Student: How does a binder grip a small protein whose surface mixes greasy side chains with charged ones? The target is rubredoxin from Syntrophus aciditrophicus, and the binder is a nanobody.

Target sequence: MNPGREGKMEKYKCSVCFYVYDPERGDPKSGIPPGTAFEDLPDNWTCPMCRSAKSKFSPSKPRHFSHPPGS

Starting nanobody: QVQLVESGGGLVQAGGSLRLSCAVSGRLLSNYDYGWFRQAPGKEREFVATIKWSDGTTLYADSVKGRFTISRDTAKNMVFLQMNSLKIEDTALYYCAVDEYDYDYYGYYYPLGLYWGQGTQVTVSS

Modelled complex:
Amino acid sequence: MNPGREGKMEKYKCSVCFYVYDPERGDPKSGIPPGTAFEDLPDNWTCPMCRSAKSKFSPSKPRHFSHPPGS
Amino acid sequence: QVQLVESGGGLVQAGGSLRLSCAVSGRLLSNYDYGWFRQAPGKEREFVATIKWSDGTTLYADSVKGRFTISRDTAKNMVFLQMNSLKIEDTALYYCAVDEYDYDYYGYYYPLGLYWGQGTQVTVSS
């Protein structure tokens, strides 16, 4: 699995709410079809849950079975 | 492990008020945020409110703004949802949730766990 260079299809987490953008699902209600990478979303796209700007999103790692440092 | 137990649901007349509570137990290892969600029969689960662990910043769905208030008691590890001016449309199973996470050095979101309660029913009658 090569998540770094394949990162165009990475999930992105809204830093404001619980929403996770999943490229495989897109955001069809906003006209964003499945298969749309996060970086290809329009600059004015907003979180469908909380309406936060695209800039409030961070790339999300896949769920990890081990805890990060500090556990 | 993290466990969430909701309480306070019930039957209430439209225009009335109800207060939901969520007791959060177990060890949270990093950053976490609380949320309330709801699901009416045949509908997708819907965001209601969230409160950030770090600074208490709140966010509400448009449909509940001005009527619902999320709050927390950090000493008791409890989260609350005060629901005023209830409408028939607020009828749903209400879930408490905790999103536990970290960010790595490069700013990647690092999910540690998403924990849900079993839900508490709120039914609003005319």

Tutor: It has to cover the greasy parts without stranding charges away from water. Every structure and outcome here is computed, so treat each as a plausible but untested prediction. Numbering runs sequentially along each chain, without an antibody scheme.

At the start, the binder's framework residues Phe37 and Phe47 lie against the target's Met49, and its Asp62 pairs with Arg51. Its CDR2 loop meets Ser15, Val16 and Cys50, while CDR3 covers Lys13, Phe18 and Pro59 through Lys61. Each candidate is compared with the baseline, the best design so far.

Student: So if I introduce Asp99Glu in the binder's CDR3, does predicted binding go down?

Tutor: No, it holds steady. Either acid forms a salt bridge with the target's Lys13 and rests against Phe18, so the site seems to accept both lengths. The baseline stays.

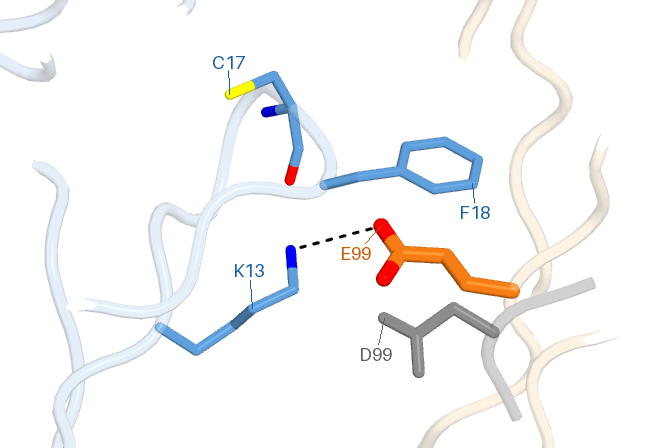
Asp99Glu beside the target's Lys13, Cys17 and Phe18, with the old side chain gray, the new one orange and target residues blue. In every panel, a dashed line is a polar contact in that particular model; the description keeps to bonds found in a majority of the models.

Student: Were the binder to carry Tyr34Phe in CDR1, how would it fare?

Tutor: Likely on par with the baseline. Both rings only graze the target's Phe18, and the hydroxyl seems dispensable. The mutation is not kept.

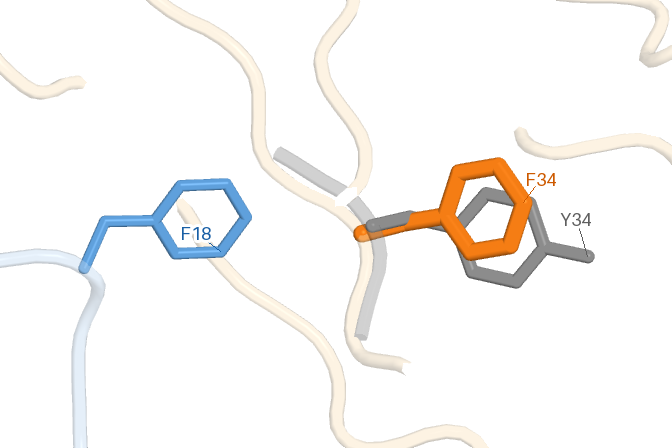
Tyr34Phe near the target's Phe18.

Student: Is the Tyr110Phe variant a weaker or stronger partner?

Tutor: Neither, by the prediction. This CDR3 ring lies against the target's Lys61 with or without its hydroxyl. The binder's Pro111 gains contact with Arg63, but to no clear benefit, so the baseline stands.

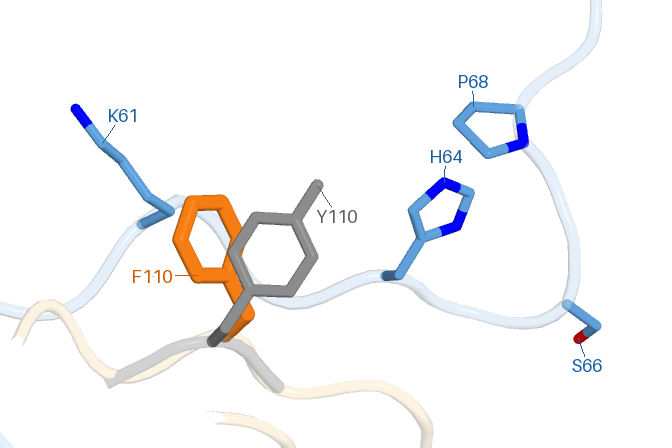
Tyr110Phe with the target's Lys61, His64, Ser66 and Pro68.

Student: If I introduce Asp104Glu + Tyr108Lys + Tyr109Arg in CDR3, does predicted binding drop?

Tutor: Yes, it drops, and no reliable pose emerges. In the baseline, Asp104 has no steady contact, Tyr108 lies on the target's Pro59 and Lys61, and Tyr109 on Lys13 and Ser60. Swapping those rings for positive charges beside target lysines plausibly causes repulsion, though no mutation is isolated.

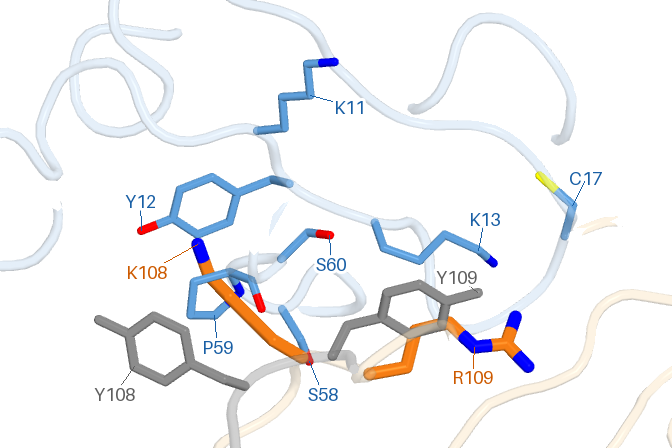
Tyr109Arg and Tyr108Lys overlaid on the baseline pose, near the target's Lys13, Ser58, Pro59 and Ser60.

Student: How would a binder with Thr50Val + Asp99Ser + Gly113Trp fare?

Tutor: Likely far worse, with no dependable pose. Thr50 in CDR2 only brushes the target's Val16 and Phe18, and Gly113 in CDR3 has no steady contact. Serine cannot replace the salt bridge from Asp99 to Lys13, and tryptophan may crowd the loop. Either could contribute.

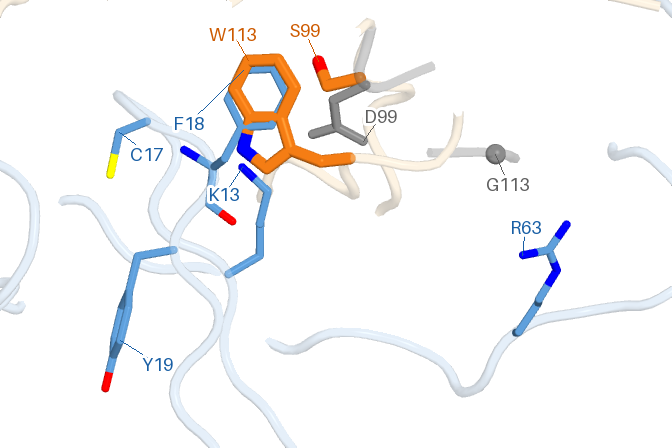
Gly113Trp and Asp99Ser overlaid on the baseline pose, near the target's Lys13, Phe18, Tyr19 and Arg63.

Student: Does Trp53Gln + Asp99Glu + Tyr110Asp make a weaker or stronger partner?

Tutor: Stronger, the model suggests, and this becomes the baseline. Position 53 in CDR2 has no steady target contact either way, Glu99 keeps the bridge to Lys13, and Asp110 still lies against Lys61. The binder's Asp104 and Pro111 now reach Lys61 too, and Pro111 meets Arg63. Extra negative charge may suit this positive stretch. Asp99Glu was neutral alone, but the credit cannot be assigned to any one mutation.

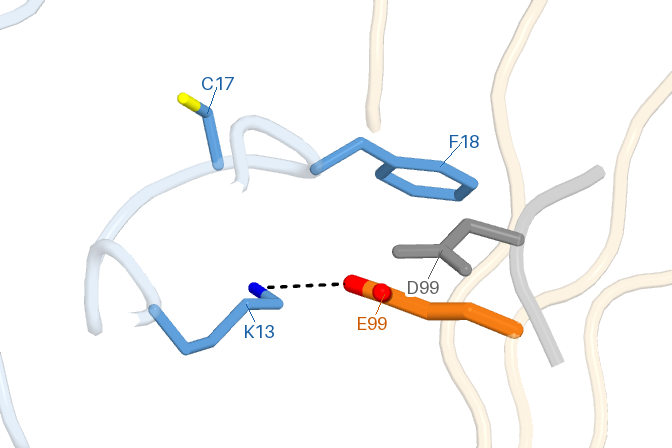
Asp99Glu with the target's Lys13, Cys17 and Phe18.

Student: If I now add Lys52Arg + Tyr108Phe + Leu114Gly, does predicted binding go down?

Tutor: Yes, steeply, and the pose becomes uncertain. In the baseline, Lys52 in CDR2 hydrogen-bonds to the backbone of the target's Ser15, Tyr108 lies on Pro59 and Lys61, and Leu114 in CDR3 covers Phe18. Glycine removes that greasy cover and may loosen the loop, but the other mutations could share the blame.

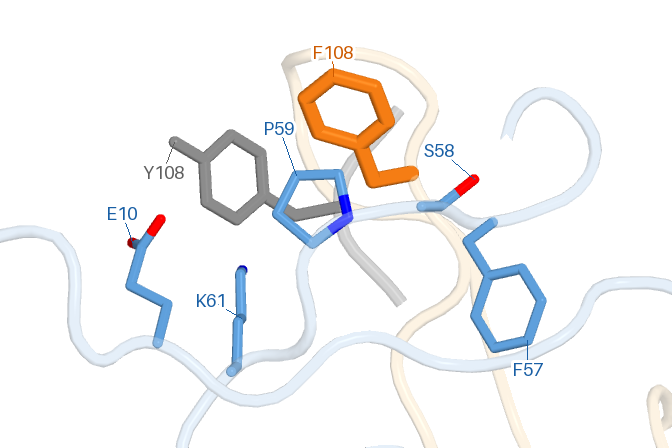
Tyr108Phe overlaid on the baseline pose, near the target's Glu10, Pro59 and Lys61.

Student: Were the binder to carry Gly35Pro + Glu99Leu + Tyr108Asp, how would it do?

Tutor: Likely far worse, without a trustworthy pose. Leucine cannot pair with the target's Lys13, and aspartate lacks the ring that covers Pro59 and Lys61. Proline may also strain CDR1 where Gly35 skims Phe18.

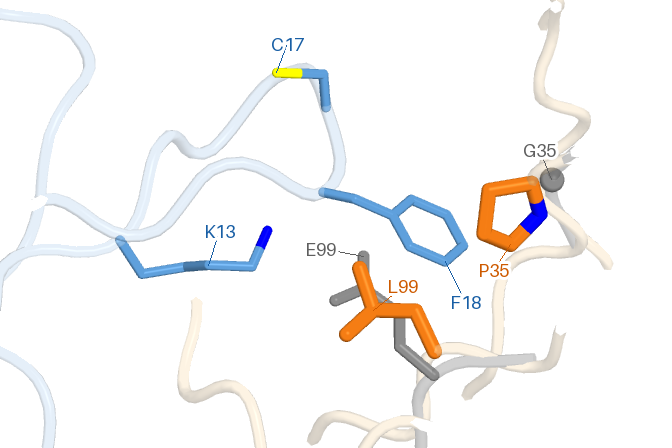
Glu99Leu and Gly35Pro overlaid on the baseline pose, near the target's Lys13, Cys17 and Phe18.

Student: Is Tyr108Phe + Pro111Met weaker or stronger?

Tutor: Weaker, the prediction suggests. Phe108 keeps the contacts with the target's Pro59 and Lys61. Pro111 sat against Lys61 and Arg63, whereas methionine only grazes Arg63. Losing proline's fit and rigidity is a reasonable explanation, although the missing hydroxyl may matter too.

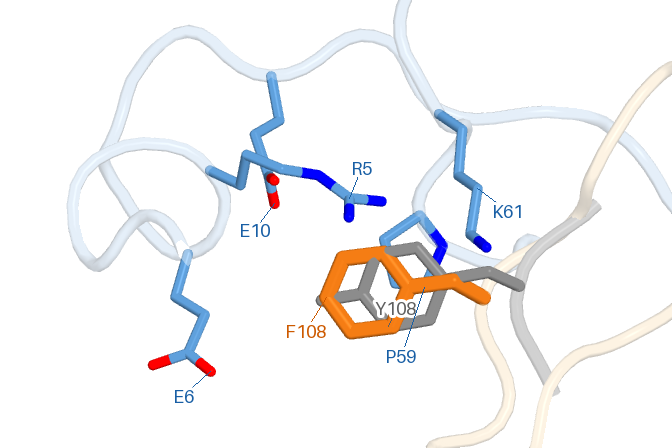
Tyr108Phe with the target's Glu10, Pro59 and Lys61.

Student: With Glu99Gln + Asp102Glu + Tyr108Gly, does predicted binding fall?

Tutor: Yes, sharply, and no pose is convincing. Asp102 in CDR3 has no steady contact to lose. The likelier causes are the lost charge opposite the target's Lys13 and the lost ring over Pro59 and Lys61.

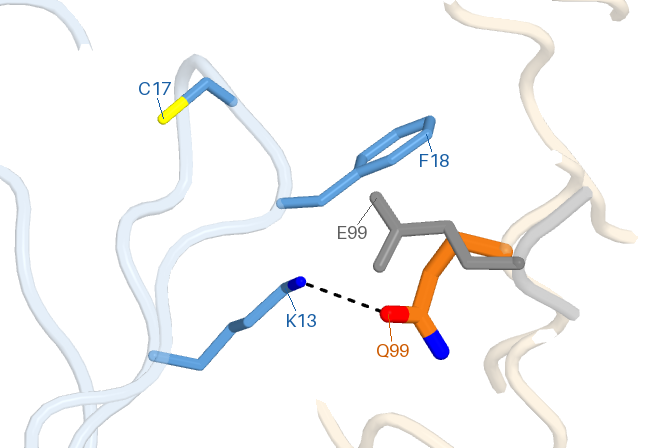
Glu99Gln with the target's Lys13, Cys17 and Phe18.

Student: How would Glu99Gln fare by itself?

Tutor: Likely far worse than the baseline. Glutamine still touches the target's Phe18, but the salt bridge to Lys13 disappears and the binder adopts a different pose. Glutamine is nearly glutamate's shape, so this points to the charge, which also fits aspartate serving equally well.

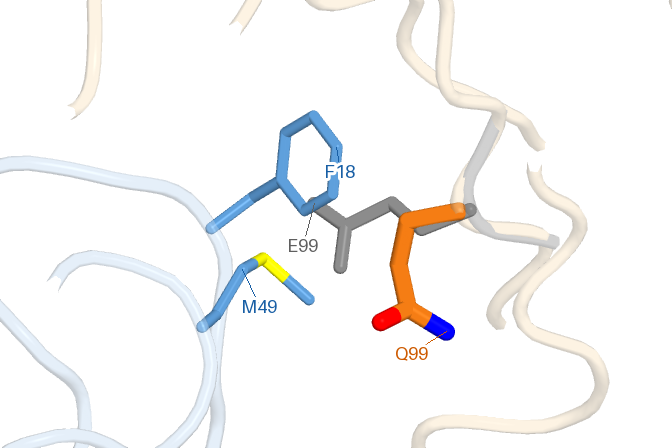
Glu99Gln near the target's Phe18 and Met49, with the baseline binder overlaid on the candidate's pose.

Student: Is Asp104Ser a weaker or stronger partner?

Tutor: Much weaker, by the prediction, with no settled pose. In this baseline, Asp104 lies against the target's Lys61 and forms a salt bridge with it. Neutral serine cannot, so a position that began without steady contact now appears to be an anchor.

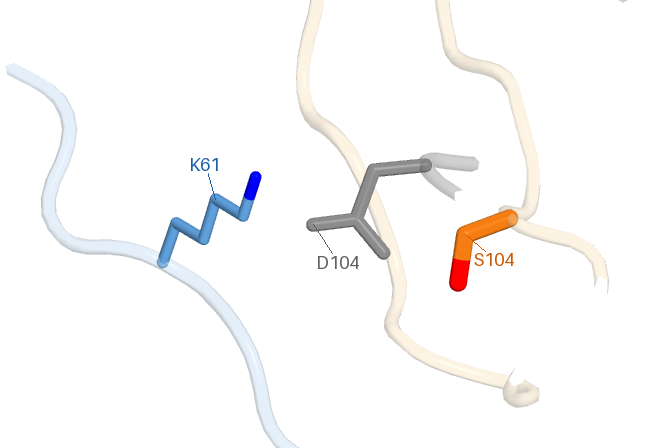
Asp104Ser beside the target's Lys61.

Student: If I introduce Glu99Asp + Tyr109Leu, does predicted binding go down?

Tutor: Yes, a long way. Asp99 retains the bridge to the target's Lys13 and the contact with Phe18. Leu109 still touches Lys13 and keeps the backbone hydrogen bonds to Pro59 and Lys61, but loses Ser60. Since the two acids were interchangeable earlier, suspicion falls on losing the broad tyrosine ring.

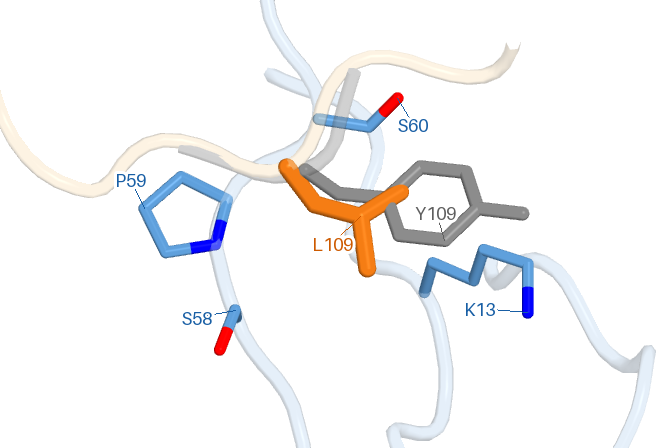
Tyr109Leu near the target's Lys13, Ser58, Pro59 and Ser60, with the baseline binder overlaid on the candidate's pose.

Student: Were the binder to carry Tyr106Gln, how would it compare?

Tutor: Likely better, and it becomes the baseline. Neither residue at this CDR3 position touches the target steadily. The binder's framework Trp116 gains contact with the target's Pro68, but the contacts don't explain how the mutation brings that about.

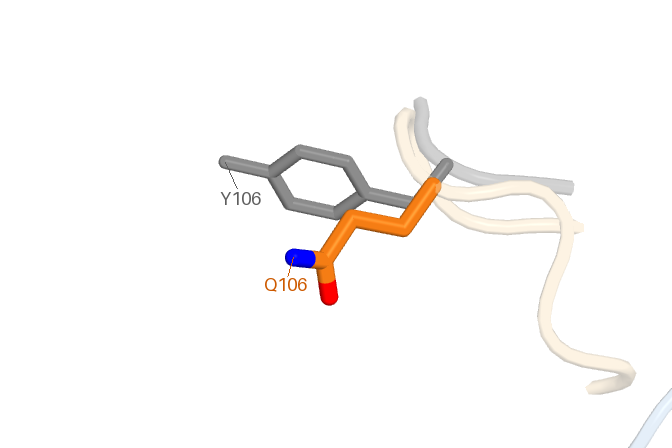
Tyr106Gln, with no target residue close enough to be drawn.

Student: Does Leu59Ala + Asp102Glu make a weaker or stronger partner?

Tutor: Stronger, the model indicates, so both are carried forward. Leu59 in CDR2 pressed on the target's Cys50, while alanine just brushes Val16 and Cys50. Meanwhile the binder's Phe47 and Thr50 gain contact with Cys17, so a smaller residue may let this face settle closer. Position 102 has no steady contact before or after, though its contribution cannot be excluded.

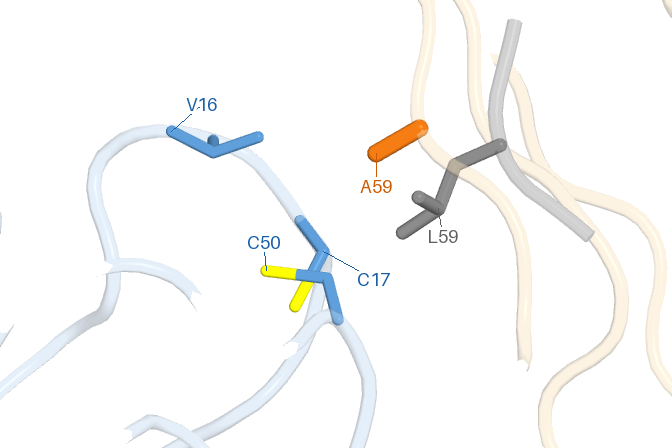
Leu59Ala with the target's Val16, Cys17 and Cys50.

Student: If I add Lys52Arg + Tyr108Gln + Asp110Glu, does predicted binding decline?

Tutor: Yes, greatly. Arg52 keeps the hydrogen bond to the target's Ser15, and Glu110 stays against Lys61. In this baseline, Tyr108 also touches and hydrogen-bonds to Glu10. Glutamine retains Pro59 and Lys61 but loses Glu10, which is the most visible cost, though it is not isolated.

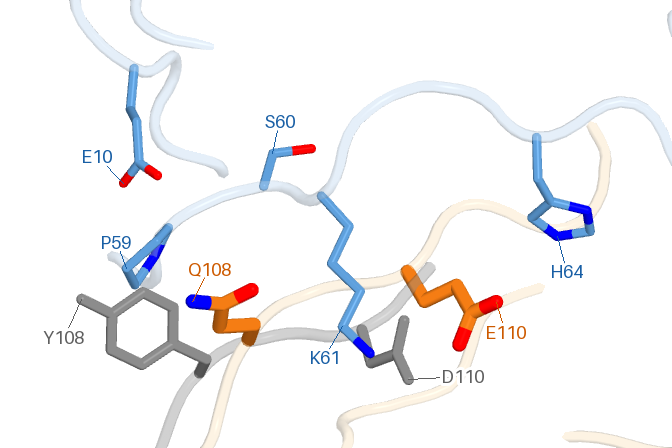
Tyr108Gln and Asp110Glu with the target's Glu10, Pro59, Lys61 and His64.

Student: How would Asp33Asn + Ala59Ile + Asp104Gly fare?

Tutor: Likely far worse. Asn33 in CDR1 sits more firmly on the target's Phe18, and Ile59 on Val16 and Cys50, but Gly104 gives up Lys61. The binder's Asp110 picks up a salt bridge to that lysine, yet Pro111 leaves Lys61 and Arg63, and Phe47 leaves Cys17. That fits a need for the acid at 104, and perhaps for a small residue at 59.

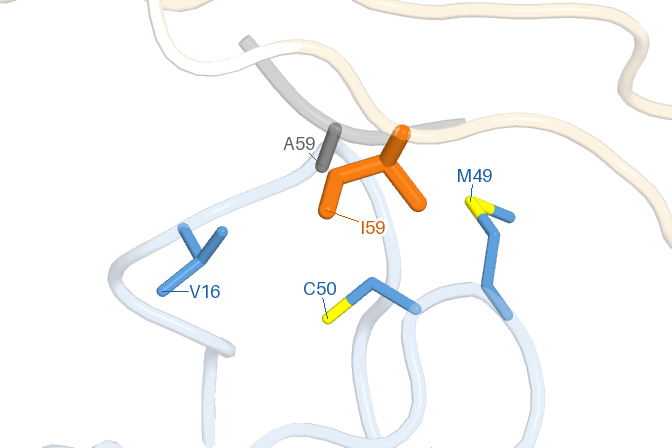
Ala59Ile with the target's Val16, Met49 and Cys50.

Student: Is Lys52Asn + Val98Thr + Tyr109Asp weaker or stronger?

Tutor: Far weaker in the prediction, with a different pose. Asn52 loses the hydrogen bond to the target's Ser15, while position 98 in CDR3 grazes Phe18 either way. Asp109 gives up Lys13, Ser60 and the backbone bonds to Pro59 and Lys61, merely skimming Pro62 and Arg63. Acids evidently don't suit every spot near these lysines, though Lys52Asn may be partly responsible.

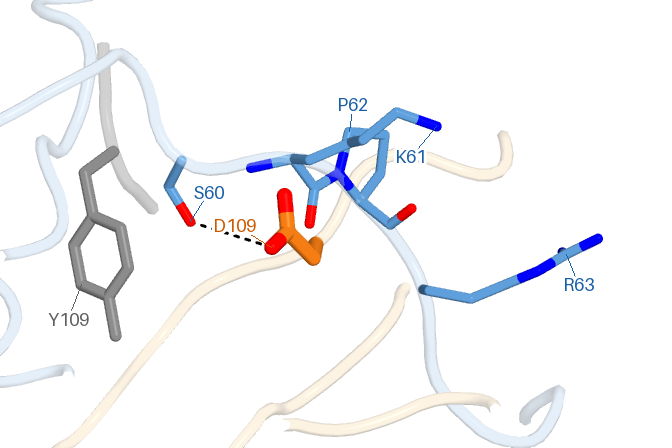
Tyr109Asp near the target's Ser60, Lys61, Pro62 and Arg63, with the baseline binder overlaid on the candidate's pose.

Student: With Gly35Asp + Tyr103Ser, does predicted binding go down?

Tutor: Yes, heavily, and the pose shifts. Position 35 still only grazes the target's Phe18, but now brings a charge to that greasy ring, and the binder's Ala97 loses contact with it. In CDR3, Ser103 drops tyrosine's light touch on Ser15 and Ser58. Crowding near Phe18 or a less supported loop could each be the cause.

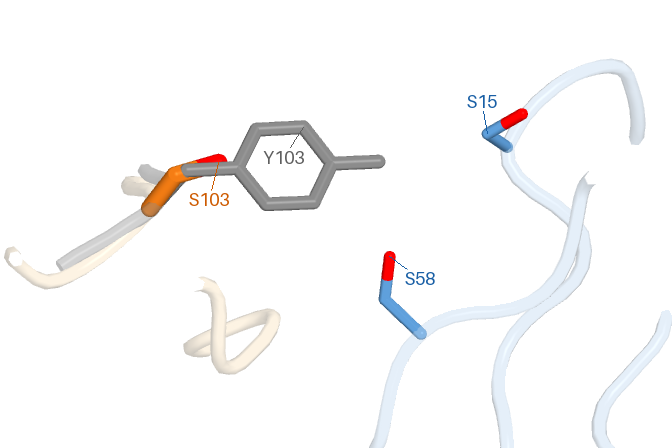
Tyr103Ser with the target's Ser15 and Ser58.

Student: Which design comes out best overall?

Tutor: The one carrying Trp53Gln + Leu59Ala + Asp99Glu + Asp102Glu + Tyr106Gln + Tyr110Asp. It is predicted to bind far better than the start, with moderate confidence in its interface.

Final nanobody: QVQLVESGGGLVQAGGSLRLSCAVSGRLLSNYDYGWFRQAPGKEREFVATIKQSDGTTAYADSVKGRFTISRDTAKNMVFLQMNSLKIEDTALYYCAVEEYEYDYQGYYDPLGLYWGQGTQVTVSS

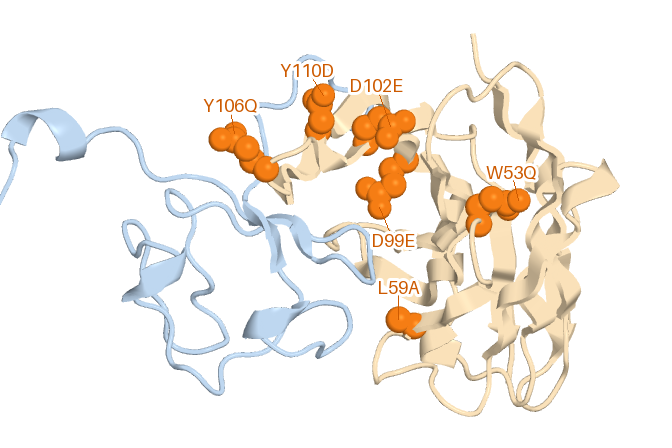
The whole final complex, with the target pale blue, the binder pale orange and side chains that differ from the start as orange spheres.

Student: So what does this target want from a binder?

Tutor: The predictions favor acids placed against its lysines: aspartate or glutamate at binder position 99 for Lys13, and Asp104 for Lys61, with Asp110 alongside. Single mutations support 99 and 104 most directly.

They also favor Tyr108 across the target's Glu10, Pro59 and Lys61, Tyr109 against Lys13 and Ser60 with its backbone bonded to Pro59 and Lys61, and Pro111 against Lys61, Arg63 and Phe65. The target's Phe18 is covered by the binder's Phe37, Thr50, Ala97 and Leu114, while a small residue at 59 may help Phe47 reach Cys17. The binder's Lys52 holds the Ser15 backbone and Asp62 pairs with Arg51. Away from the contacts, glutamine is favored over tyrosine at 106.

The predictions argue against neutralizing 99 or 104. More tentatively, since these mutations came in groups, they argue against replacing the tyrosines at 108 and 109, giving up Pro111 or Leu114, or putting proline or aspartate at 35.